A nanobody against ribosome-binding factor A

The target was ribosome-binding factor A from Chloroflexota, a bacterial protein that helps the small ribosomal subunit mature. All structures and binding effects described here were predicted by a model, and none was measured.

Target sequence: MSKRTEKVADLIQEVLAEQIDRKLKHPDIANLMVSITRVDVTPDFGHAKIYVSILGDSLISAKAIDALIHSAPYLHRQLIQEIHLRRIPKLEFIEDRSMEEAEQLSTLFKSIESSINSKKEL

Starting nanobody: QVQLQESGGGLVQAGGSLRLSCAASGNTRRIAAMGWYRQAPGKERELVASITSDGSTNYADSVKGRFTISRDNAKNTVYLQMNSLKPEDTAVYYCAAWVRVRRDYGDPIIVQIMYWGQGTQVTVSS

Here is the predicted structure of the unmutated complex.
Amino acid sequence: MSKRTEKVADLIQEVLAEQIDRKLKHPDIANLMVSITRVDVTPDFGHAKIYVSILGDSLISAKAIDALIHSAPYLHRQLIQEIHLRRIPKLEFIEDRSMEEAEQLSTLFKSIESSINSKKEL
Amino acid sequence: QVQLQESGGGLVQAGGSLRLSCAASGNTRRIAAMGWYRQAPGKERELVASITSDGSTNYADSVKGRFTISRDNAKNTVYLQMNSLKPEDTAVYYCAAWVRVRRDYGDPIIVQIMYWGQGTQVTVSS
């Protein structure tokens, strides 16, 4: 991935994360821990693959991925409004299961969630 | 907006040791955790070790007792001390950071972002 596509991928990742966290109130996503694990942008900026991992069992994560897929047109419109580029990639949400099935990753996500709710850490 | 740079990989004989370093730069104040993944040829990327900002550590079963993850709070750097290396540890090792999107104040965070380093090769010869 070129340096320019990397910078655009980082920007998309940050804007999407903010929009999902603040604006998307879908019941199948609300109050779940979502990790955007990778963004791949095509060199022509036509398409972006958004890899996500979700804390929960397979039913919970499948529903959350479906909700993100159905929300893609809305999220794309938010990207257009937030990012001033000539072309904003169409979004494809892909579940990243390879990172969620390890016991160590589940423990890590639970620790991150716990630290968010703890006054001792920050 | 976080950049990760790995160092310390290389070729080592079985039973040897290596120490990997990963320095984080950019907007590092929201890093919730850092860790190491590895990917052997033809295999999926797997989490090897992680450490949270409060110091909690976790390890894959295959490396427990041999690998130690640590962090230098002042330098935004994590280390992976790899002892008693086996040929099965041969892989590209990637540093990863998990970044909180929201860090306040009554609202739960539902989204975080992972950043990746470019990877460093570790080869363990028999």

Residues are numbered sequentially along each chain, without an antibody scheme. In the starting design, CDR3 ran alongside a target strand, with binder I110, Q112 and M114 forming backbone hydrogen bonds to target V34 and I36. Binder V101, R102, V111 and I113 faced the target helix spanning Q13 to D21, while binder A33, L47, S50, N58, W98 and R100 lay against the target's C-terminal helix. Each variant was compared with the best design so far, called the reference.

1. P108Q replaced a CDR3 proline that only grazed target N31. Relative to the reference, the mutation strengthened the predicted association with the target. The backbone of the new glutamine formed a hydrogen bond with that of target N31. Proline lacks an amide hydrogen and restricts the chain, so its removal may have mattered more than the glutamine side chain. P108Q was carried forward.

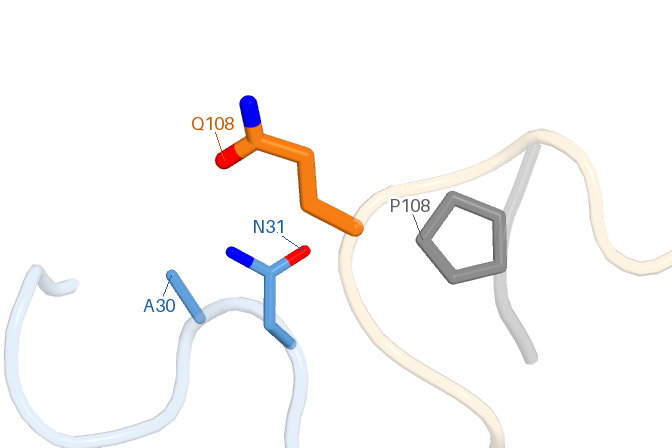
P108Q beside target A30 and N31, with the old binder laid onto the new pose (old side chain gray, new one orange, target residues blue). Only one of the repeated predictions is pictured each time, with dashes for its possible hydrogen bonds; the text goes by what most predictions agree on, which may be fewer bonds.

2. T52F changed a CDR2 threonine resting against target L108 and I112. For this variant, predicted binding deteriorated sharply. The model could not place the binder with confidence, so the new contacts were unknown. A phenyl ring was probably too large for the space against the C-terminal helix.

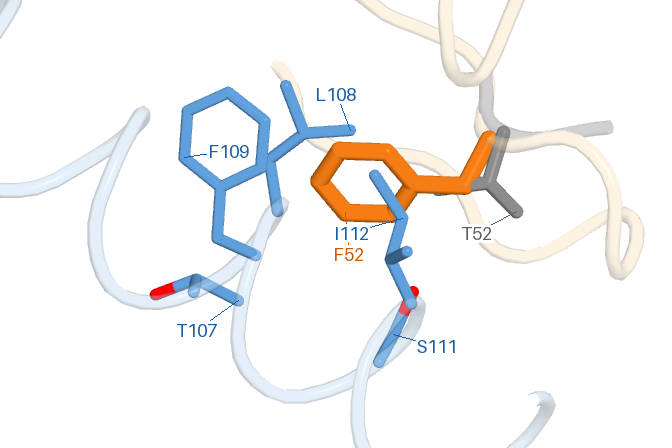
T52F laid onto the earlier pose, near target L108, S111 and I112.

3. V111Y altered a CDR3 valine nestled against target A17, I20 and D21. By the model's reckoning, the variant was a far weaker binder than the reference. No reliable pose emerged. Tyrosine may have crowded the helix and displaced the neighbouring CDR3 backbone from the target strand.

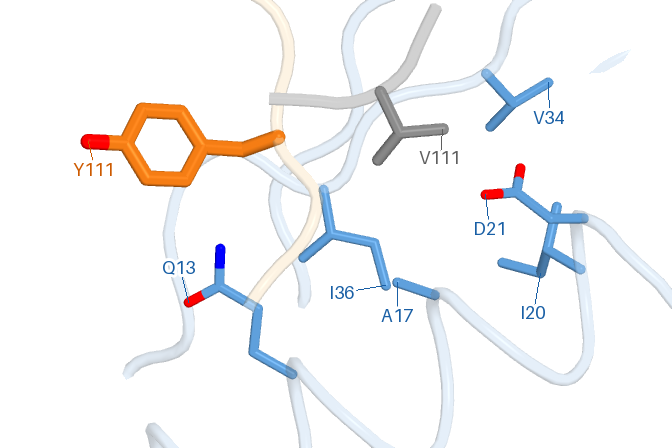
V111Y among target A17, I20, D21 and V34.

4. M114H replaced a CDR3 methionine that touched target T37 and hydrogen-bonded through its backbone to target Q13 and I36. The model's call was much worse binding. The binder's position became uncertain. Histidine could in principle make the same backbone bonds, which suggested that its rigid, polar ring fitted poorly where flexible, nonpolar methionine had been.

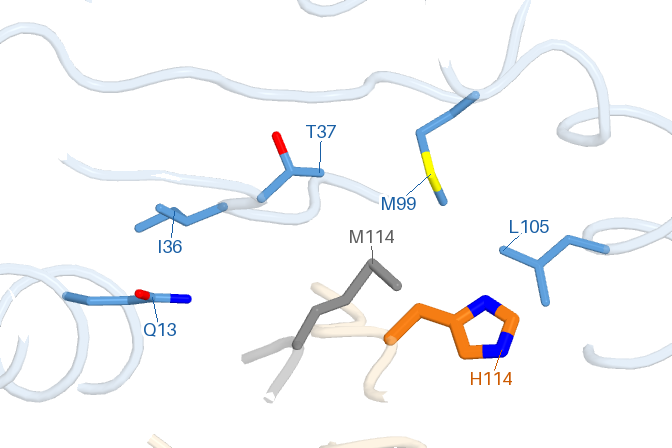
M114H with target Q13, I36, T37 and M99.

5. I113L exchanged a CDR3 isoleucine, in contact with target Q13, E14 and A17, for its isomer. The model suggested that this left affinity far lower than before. It found no convincing bound arrangement. Since leucine keeps the size and nonpolar character but moves the branch point, side-chain shape probably mattered here.

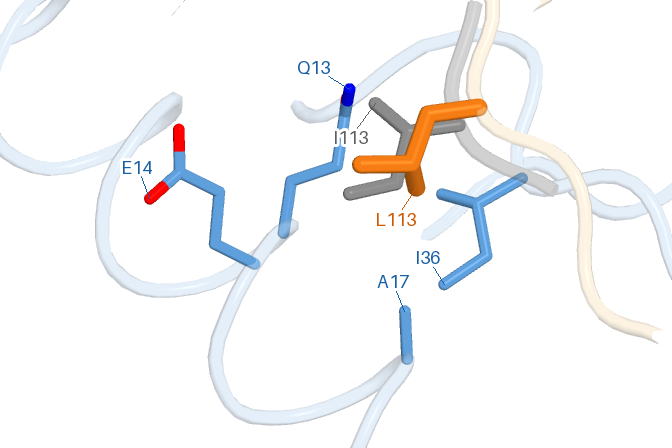
I113L beside target Q13, E14, A17 and I36.

6. R102L replaced a CDR3 arginine that lay against target D21 and formed a salt bridge with it. The computed effect on binding was an impairment. Leucine still touched D21 but could not pair with its charge, which was the likely cause. Elsewhere, binder L47 gained contact with target E101, and binder S50 lost contact with target L108.

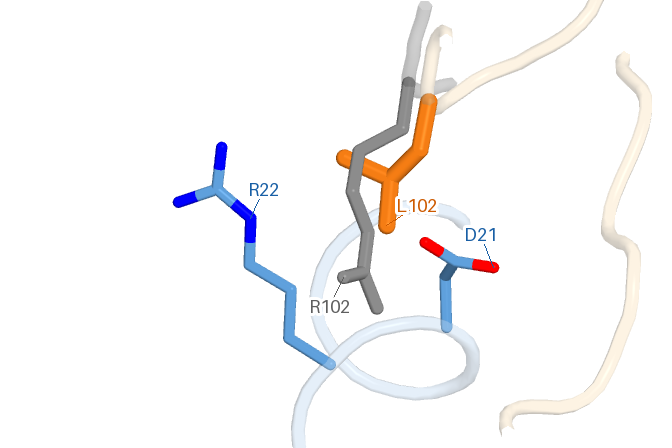
R102L next to target D21 and R22.

7. V111I added a carbon to the binder valine facing target A17, I20 and D21. Relative to the reference, it did not appreciably alter the modelled association. Isoleucine met the same residues, and binder I110 picked up target I116. The site apparently accepted a slightly larger beta-branched residue, though it had not accepted tyrosine. Valine was retained.

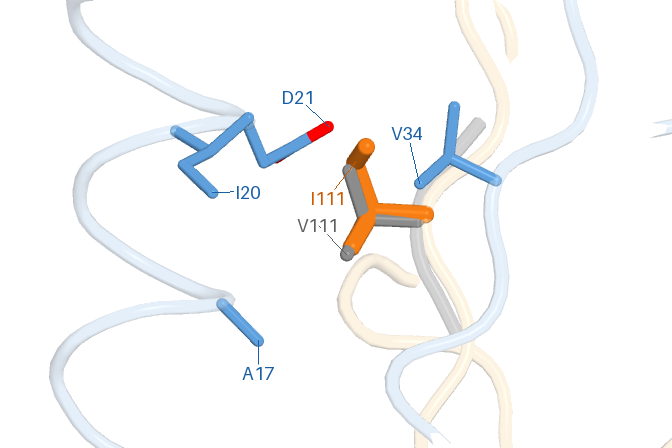
V111I among target A17, I20, D21 and V34.

8. I113F put an aromatic ring in place of the binder isoleucine against target Q13, E14 and A17. For this variant, binding was predicted to deteriorate greatly. The model did not settle on a trustworthy complex. Bulk may have contributed, but the leucine result pointed to a broader need for isoleucine's shape.

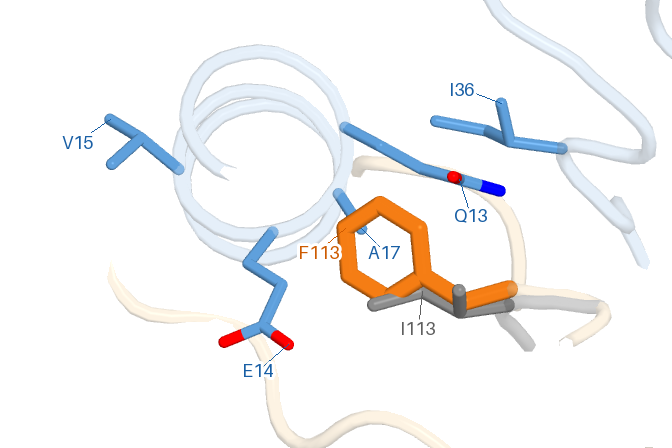
I113F laid onto the earlier pose, near target Q13, E14, A17 and I36.

9. W98M replaced a CDR3 tryptophan that, in the reference, leaned on target L105, L108 and F109. By the model's reckoning, the variant was about as good a binder as the reference. Methionine gave up those contacts and touched target S35 instead. Either that compensated, or the tryptophan contributed less than its size suggested. The mutation was not kept.

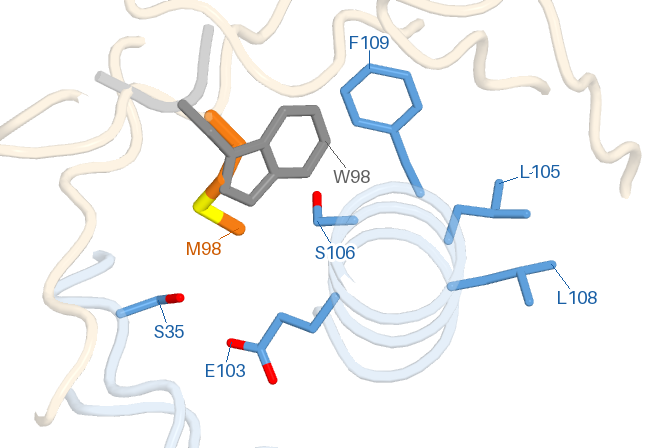
W98M with target S35, L105, L108 and F109.

10. I113N made the binder side chain against target Q13, E14 and A17 polar. The computed verdict was far weaker binding. Asparagine touched Q13 and hydrogen-bonded to it, but lost E14 and A17, while binder W98 gained contact with target I112. The hydrogen bond apparently could not replace isoleucine's close nonpolar fit, consistent with both earlier substitutions here.

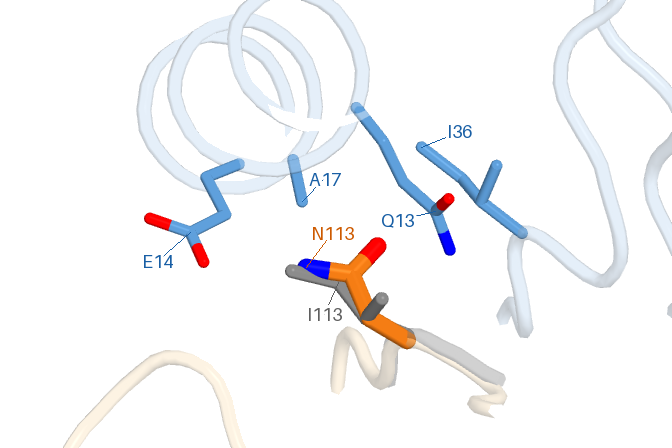
I113N beside target Q13, E14, A17 and I36.

11. R29Q neutralized a CDR1 arginine that had no persistent contact with the target. The model suggested that affinity stayed about where it was. Glutamine made no lasting contact either, so the position probably lay outside the interface. The reference kept its arginine.

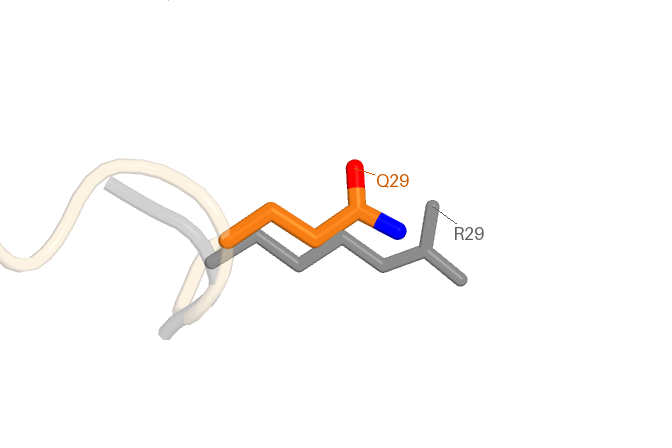
R29Q, with no target residue near enough to be drawn.

12. I110T changed a CDR3 isoleucine that touched target M33 and shared backbone hydrogen bonds with target L32 and V34. For predicted binding, it was a probable wash. Threonine preserved all these contacts, and binder E44 gained one with target S98. The position seemed to act mainly through its backbone, which either beta-branched residue could hold extended. Isoleucine stayed.

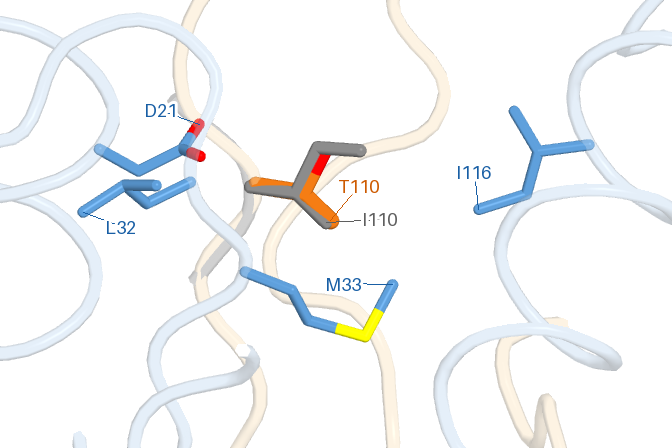
I110T with target D21, L32, M33 and I116.

13. W98T placed a small polar residue where the binder tryptophan met target L105, L108 and F109. Relative to the reference, the predicted association was essentially unaltered. Threonine found no stable partner, the pose shifted, and binder S50 lost target L108. The contacts did not explain why this cost so little, but together with W98M it suggested that the ring was dispensable. The reference was unchanged.

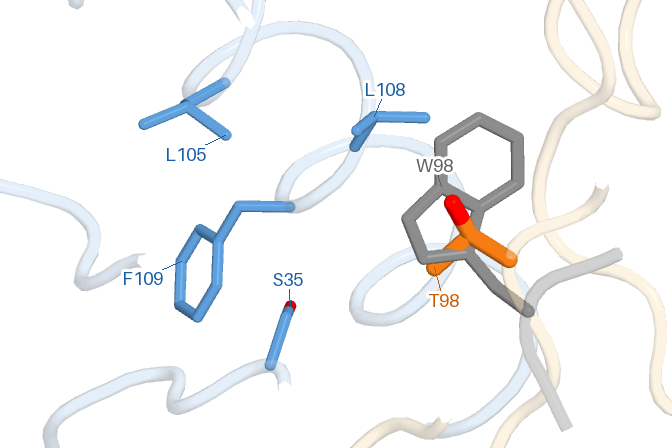
W98T with target S35, L105, L108 and F109.

14. Q112L replaced a CDR3 glutamine that rested on target M33 and S35, hydrogen-bonded to S35, and paired its backbone with target V34 and I36. For this variant, predicted binding improved. Leucine lost the S35 hydrogen bond, kept the other contacts and reached target F109, while binder I110 gained target I116. A nonpolar side chain probably suited the space between the target's methionine and phenylalanine better than an amide did. Q112L joined P108Q in the reference.

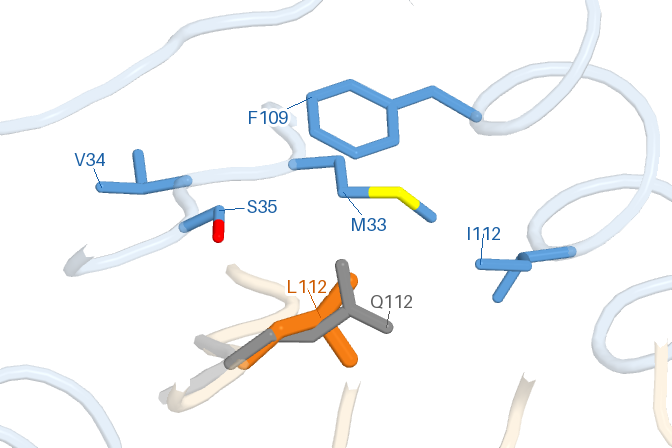
Q112L among target M33, V34, S35 and F109.

15. I109L changed a CDR3 isoleucine touching target D21, I29 and V34. By the model's reckoning, the variant was a stronger binder than the reference. Leucine kept target I29 and V34 and traded D21 for I20. Binder V111 lost its own contact with target I20, and binder Y37 no longer packed against target E101. Leucine's shape likely directed it away from the charged aspartate and into a more fully hydrophobic patch. I109L was kept.

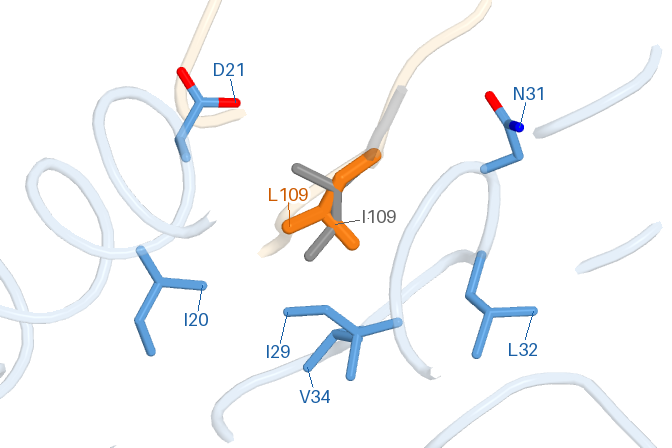
I109L among target I20, D21, I29 and V34.

The best design overall combined P108Q, I109L and Q112L, all in CDR3. It was predicted to bind far better than the starting nanobody, and its interface was modelled with confidence.

Final nanobody: QVQLQESGGGLVQAGGSLRLSCAASGNTRRIAAMGWYRQAPGKERELVASITSDGSTNYADSVKGRFTISRDNAKNTVYLQMNSLKPEDTAVYYCAAWVRVRRDYGDQLIVLIMYWGQGTQVTVSS

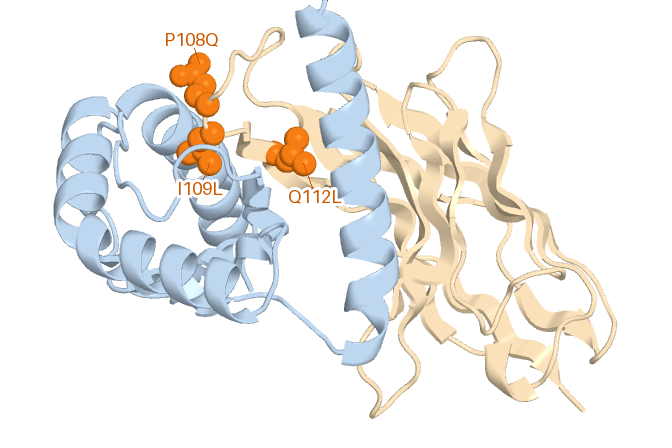
The final complex, with the target pale blue, the binder pale orange, and the side chains changed by P108Q, I109L and Q112L as orange spheres.

For this target, the predictions favored an extended CDR3 whose backbone, at binder positions 110, 112 and 114, paired with target L32, V34 and I36. They preferred glutamine to proline at binder position 108, probably because it extended that pairing. They also favored leucine at binder 109, against target I20, I29 and V34, and at binder 112, over target M33 and S35. The latter's contact with target F109 did not persist in the final model, so its importance was uncertain.

Among the original binder residues, the predictions favored keeping isoleucine at 113, a compact beta-branched residue at 111, methionine at 114, small threonine at 52, and arginine at 102 to pair with target D21. Binder positions 29, 98 and 110 tolerated the substitutions tried. The changes to avoid, according to the model, were aromatic bulk at binder 52, 111 or 113, histidine at 114, loss of the positive charge at 102, and a change of polarity or even branching at 113.